# Swapping side chains on a nanobody against coenzyme PQQ synthesis protein D

The target was bacterial coenzyme PQQ synthesis protein D.

Target sequence: MPIRKQGIFVQDIGRETLLYSARERVFHVLNATAKFIWELCDGEHSIEDIEQAVRDNFSMTREYDIAGDVQRTLKFFISKGLLEN

Starting nanobody, numbered sequentially along the chain: QVQLQESGGGLVQAGSSLRLACAATGSTSNILMMGWYRQAPGKQRGMVAIISIGGSTIYADSVKGRFTISRDNAKNTVYLQMNSLKPEDTATYYCHAAGLRYVGGYLVQFEYWGQGTQVTVSS

All structures and effects on binding described here were computed, not measured.

## L32→I + I50→S + L100→S

In the starting nanobody, the initial reference, L32 rested on the target's F27, I50 on its F9 and A22, and L100 on its L18 and F27. The triple mutant was predicted to bind far worse. It could not be placed reliably on the target, so its contacts were unknown. Trading two greasy side chains for small, polar serines may have removed too much hydrophobic surface.

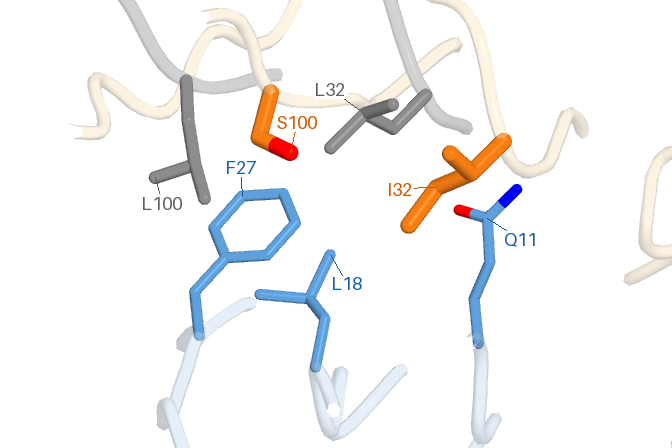
L32→I + L100→S near target Q11, L18 and F27, with old side chains in gray, new ones in orange and target residues in blue. Here and below, any dashes link polar atoms that lie close in one sampled model; only those that persist from model to model count as bonds in the text.

## S52→T

S52, in CDR2, lay against the target's F9. Swapping it for threonine was predicted to weaken binding. T52 still touched F9, so the contacts offered no explanation, though the extra methyl group may have fitted poorly beside the ring.

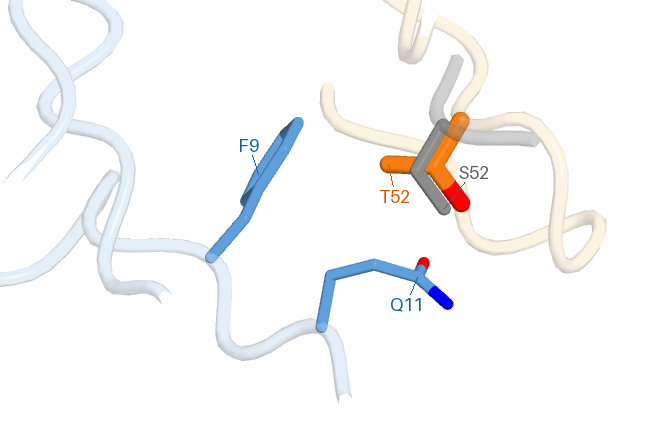
S52→T beside target F9 and Q11.

## I51→M + A98→F + L107→I

A98, in CDR3, sat on the target's Y20 and F27, while I51 and L107 only grazed target F9 and V29, respectively. Together the swaps were predicted to be strongly deleterious. No dependable model of the complex emerged, and the loss could not be assigned to any one swap.

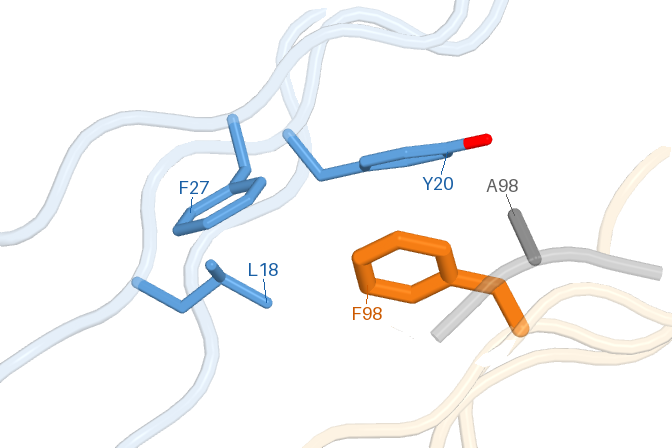
A98→F with target L18, Y20 and F27.

## G54→S

G54, in CDR2, just brushed the target's Q11. Serine here was predicted to be neutral and was not kept. It made no lasting contact with the target, suggesting a position on the fringe of the interface.

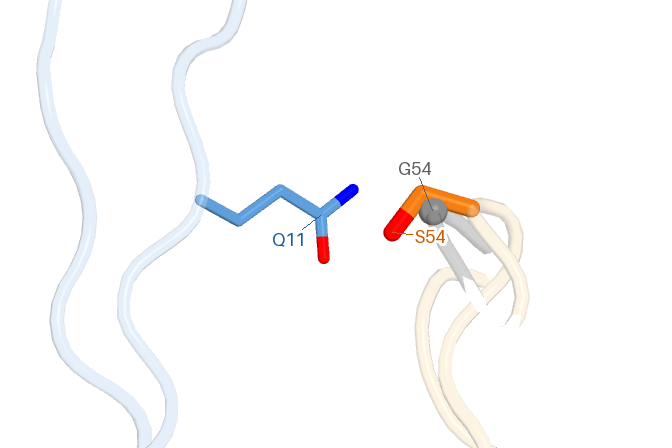
G54→S near target Q11.

## I50→V + A98→M + E111→Q

I50 touched the target's F9 and A22, A98 touched its Y20 and F27, and E111 formed a salt bridge with its R25. Predicted binding hardly changed, and the reference stayed. V50 and M98 kept the same partners, but uncharged Q111 scarcely reached R25. A flat result like this can hide opposing effects.

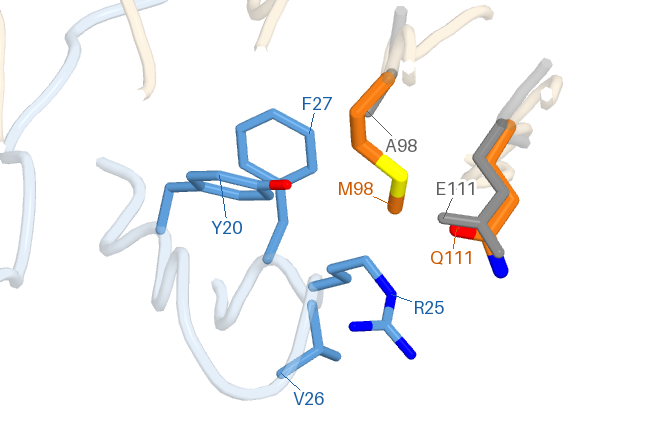
A98→M + E111→Q with target Y20, R25, V26 and F27.

## I50→V

This time only I50, the CDR2 residue against target F9 and A22, was swapped. The mutant was predicted to bind better and became the reference. Valine held both contacts with one carbon fewer, perhaps fitting more comfortably. By implication, A98→M + E111→Q had offset this gain in the previous mutant.

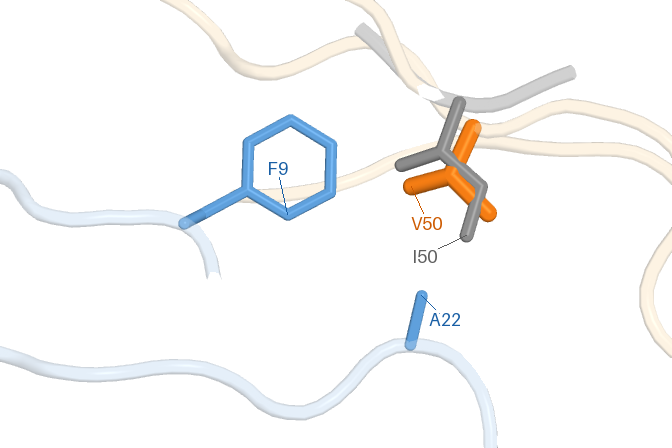
I50→V beside target F9 and A22.

## L100→V

L100, in CDR3, leaned on the target's L18 and F27. Valine was predicted to strengthen binding, and it joined V50 in the reference. V100 kept both partners and added target I13, while the nanobody's L32 picked up target Q11. A shorter but still hydrophobic side chain may have let the loops settle closer to the target's strands.

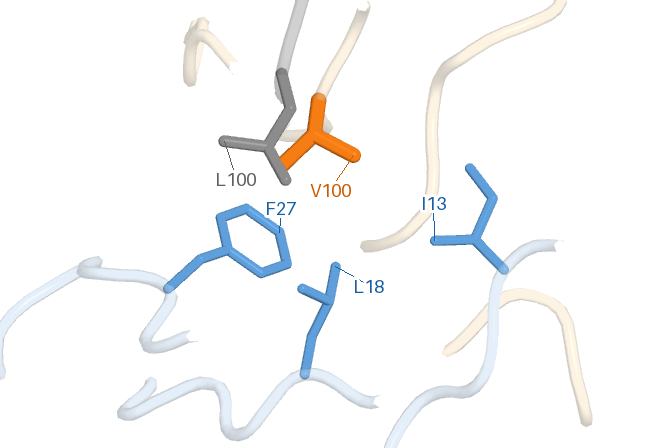
L100→V with target I13, L18 and F27.

## I58→Y

I58, in CDR2, covered the target's G7 and F9. Tyrosine made little difference to predicted binding and was dropped. Y58 retained those contacts, reached target Q6 and hydrogen-bonded to target R23, but the nanobody's M33 came off target F27. The gains and the loss may have cancelled.

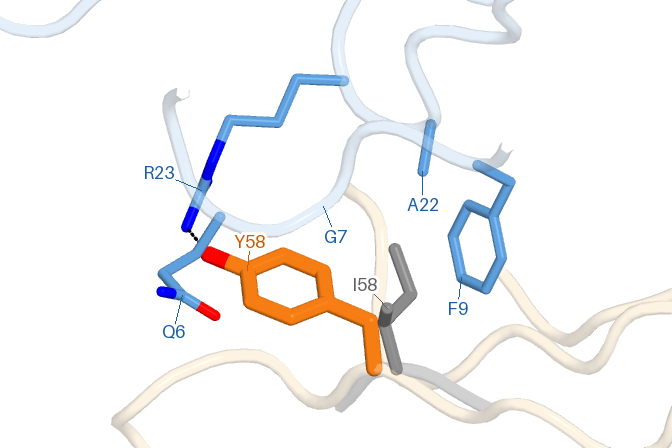
I58→Y among target Q6, G7, F9, A22 and R23.

## L32→V + L107→N + Q109→D

L32 touched the target's Q11 and F27, L107 skimmed its L18 and V29, and Q109 lay against F27 and hydrogen-bonded to its backbone. This combination was predicted to weaken binding sharply. The contacts did not show why: D109 kept the hydrogen bond, V32 added target L18, N107 settled on V29, and the nanobody's I53 gained Q11. One possible cost was putting a negative charge beside a hydrophobic ring.

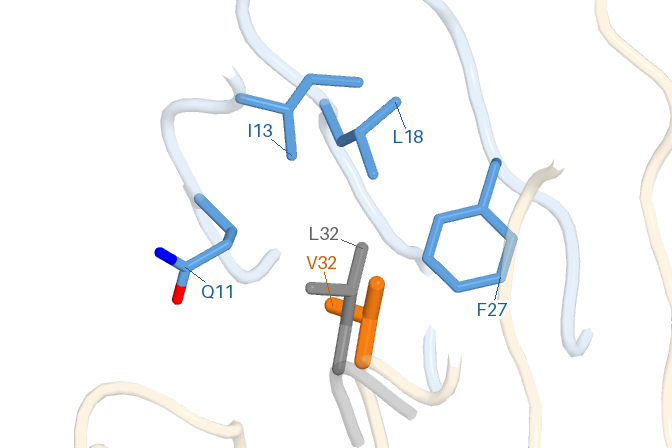
L32→V with target Q11, I13, L18 and F27.

## M33→I + V50→M + E111→D

M33 spanned the target's aromatic F9, Y20 and F27, V50 met its F9 and A22, and E111 paired with its R25. The mutant was predicted to bind worse. I33 kept all three rings, but M50 lost A22 and D111 lost the salt bridge. Aspartate had the same charge as glutamate but apparently lacked the reach, although either loss could have mattered.

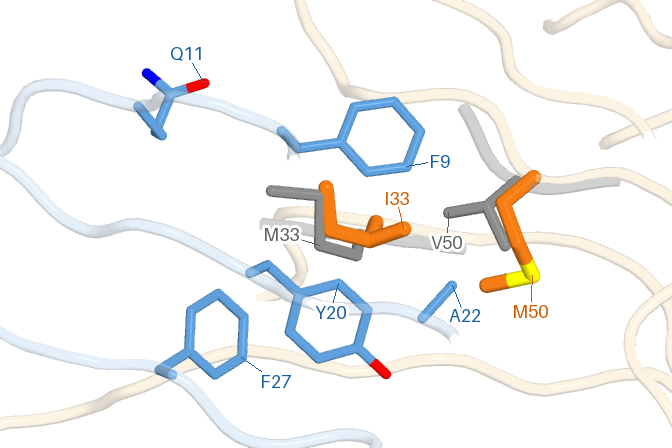
M33→I + V50→M with target F9, Y20, A22 and F27.

## Y102→G + Q109→E + E111→M

These CDR3 residues each made a polar link to the target: Y102 to E16, Q109 to the F27 backbone and E111 to R25. Replacing all three was predicted to be highly deleterious. Every link disappeared, although E109 and M111 still touched their partners. The nanobody also shifted, pulling its L32 off F27 and its H96 off R25, which suggested that the links had jointly held it in register.

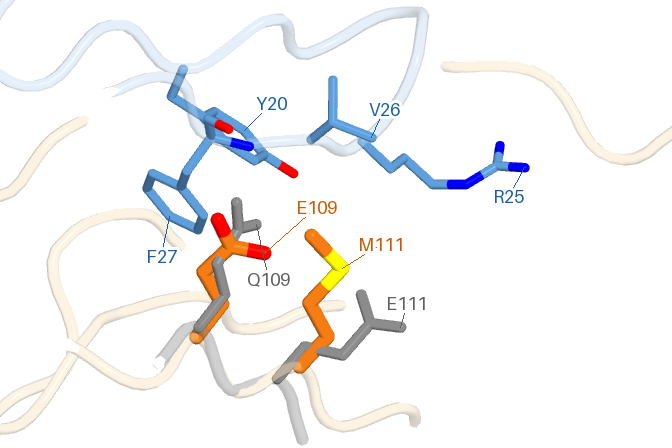
Q109→E + E111→M with target Y20, R25, V26 and F27.

## A98→W

Little A98 sat against the target's Y20 and F27. Tryptophan was predicted to be neutral, so alanine stayed. W98 touched the same rings, but the nanobody rearranged around it: L107 gained target F27, L32 and M33 lost it, and Q109 moved its hydrogen bond to the backbone of target R25. Bulk seemed tolerable here, merely trading some contacts for others.

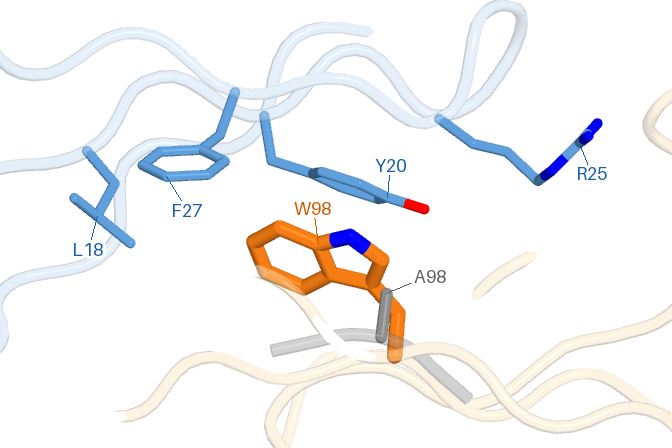
A98→W among target L18, Y20, R25 and F27.

## L32→M + L107→E + E111→N

L32 contacted the target's Q11 and F27, L107 grazed its L18 and V29, and E111 bridged to its R25. Much weaker binding was predicted for this mutant. M32 exchanged Q11 for target I13 and L18, E107 remained peripheral, and N111 only brushed target Y20 and R25. Losing the salt bridge and adding a charge near hydrophobic residues were both plausible costs.

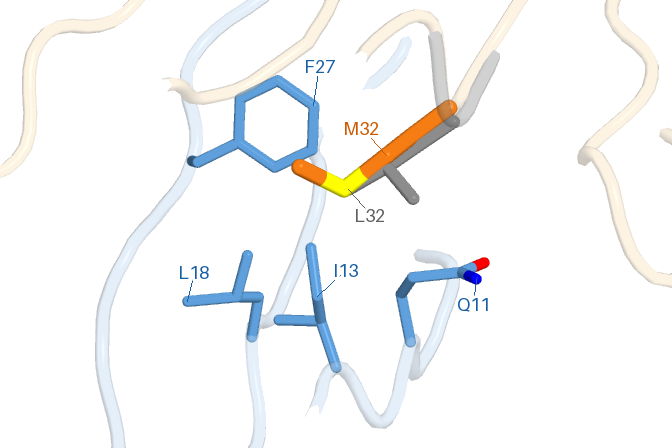
L32→M with target Q11, I13, L18 and F27.

## S56→A + G99→I + L107→I

S56 lay on the target's F9, while G99 lightly touched its F27 and L107 its L18 and V29. The set was predicted to be deleterious. A56 and I99 made the same contacts as before, and I107 now pressed against target E16 and V29, leaving no evident reason for the decline.

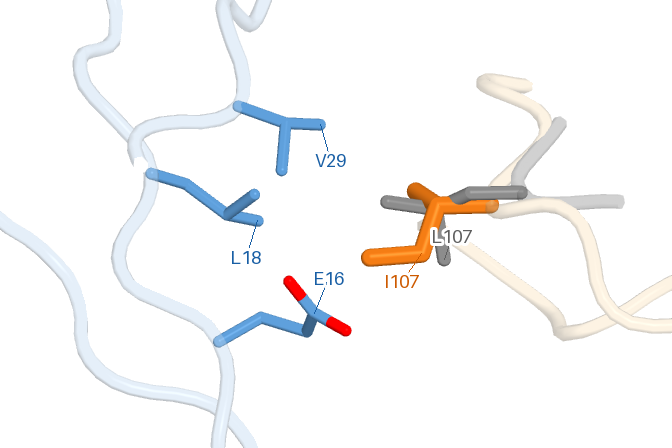
L107→I near target E16, L18 and V29.

## M33→F + I58→T + V103→I

M33, in CDR1, nestled among the target's F9, Y20 and F27, I58 touched its G7 and F9, and V103 had no consistent partner. The swaps were predicted to be beneficial, and all three entered the reference. F33 kept the three rings and added target Q11, T58 preserved the old contacts, and I103 stayed unengaged. An aromatic ring plausibly suited this aromatic patch, but no mutant tested F33 alone.

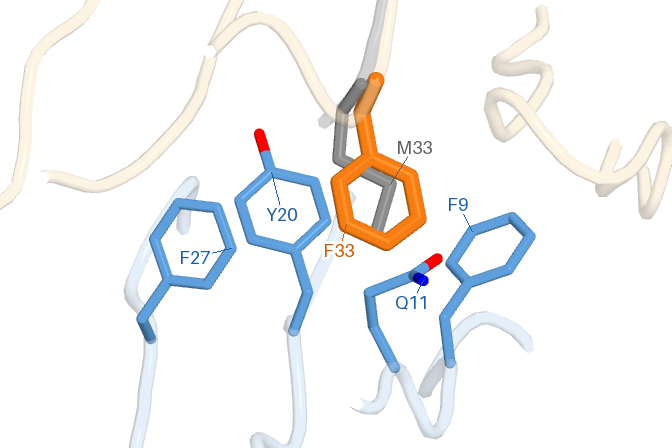
M33→F among target F9, Q11, Y20 and F27.

## H96→Y

H96, at the base of CDR3, rested against the target's R25. This single swap was predicted to weaken binding greatly. Y96 kept R25 and hydrogen-bonded to target Y20, but the nanobody's A98 lost target Y20 and F27, and its F33 lost target Q11. The larger ring probably wedged its neighbors away from the target.

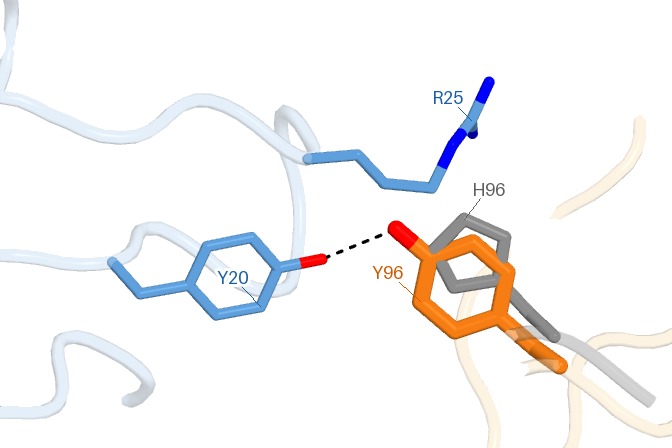
H96→Y beside target Y20 and R25.

## L32→I + S56→N + H96→F

L32 touched the target's Q11, I13 and F27, S56 its F9, and H96 its R25. The mutant was predicted to bind far worse than the reference. N56 stayed on F9 and F96 added target Y20, but I32 lost F27 and the nanobody's F33 again lost Q11. This fitted the idea that a six-membered ring crowded position 96, though the other swaps may have contributed.

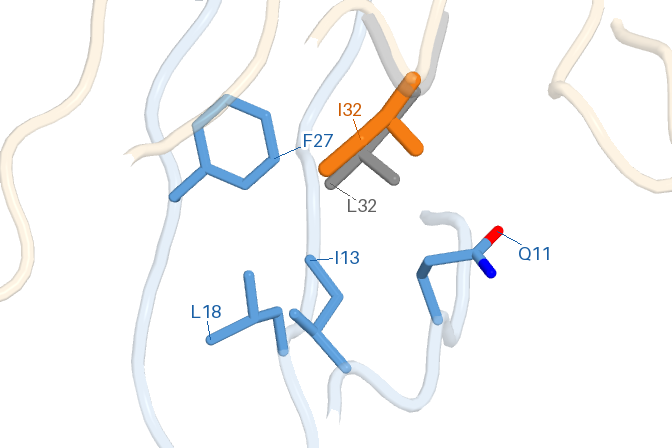
L32→I with target Q11, I13, L18 and F27.

## I50→V + L100→V + M33→F + I58→T + V103→I together

The best design carried these five swaps. It had a confidently modelled interface and was predicted to bind far better than the starting nanobody.

Final sequence: QVQLQESGGGLVQAGSSLRLACAATGSTSNILFMGWYRQAPGKQRGMVAVISIGGSTTYADSVKGRFTISRDNAKNTVYLQMNSLKPEDTATYYCHAAGVRYIGGYLVQFEYWGQGTQVTVSS

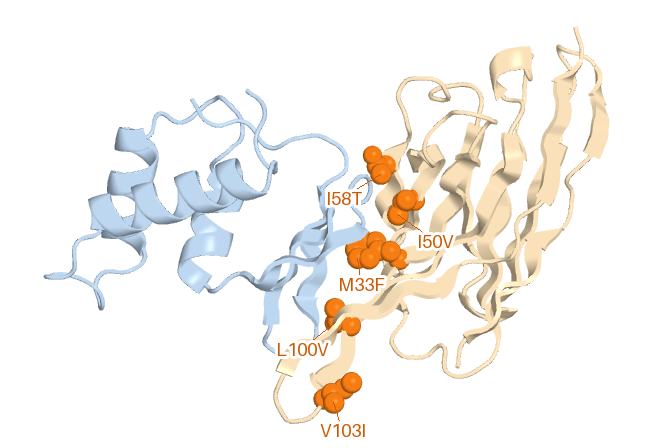
The final complex, with the target in pale blue, the nanobody in pale orange and the swapped side chains as orange spheres.

## What this target wants from a binder

The predictions favored well-fitted hydrophobic cover over the target's strands, centered on F9, Y20 and F27. On the nanobody, valine beat the larger original residue at both 50 and 100, each in a single swap. L32 and F33 completed that cover, although phenylalanine's advantage appeared only in combination. Small S52 and S56 also lay on target F9, and alanine sufficed at 98.

Around this core, the favored design kept three polar links: Y102 to target E16, Q109 to the backbone of target F27, and E111 to target R25. The nanobody's Y37, H96 and W113 also surrounded that arginine. None of the three links was removed by a single swap alone without a replacement, so their individual worth remained uncertain.

The clearest things to avoid were tyrosine at 96 and threonine at 52. Mutants with several swaps also cast doubt on phenylalanine at 96, serines at 50 and 100, acids at 109, and replacing L32 or E111. Bigger side chains at 58 and 98 brought no predicted gain, as new contacts came with losses elsewhere.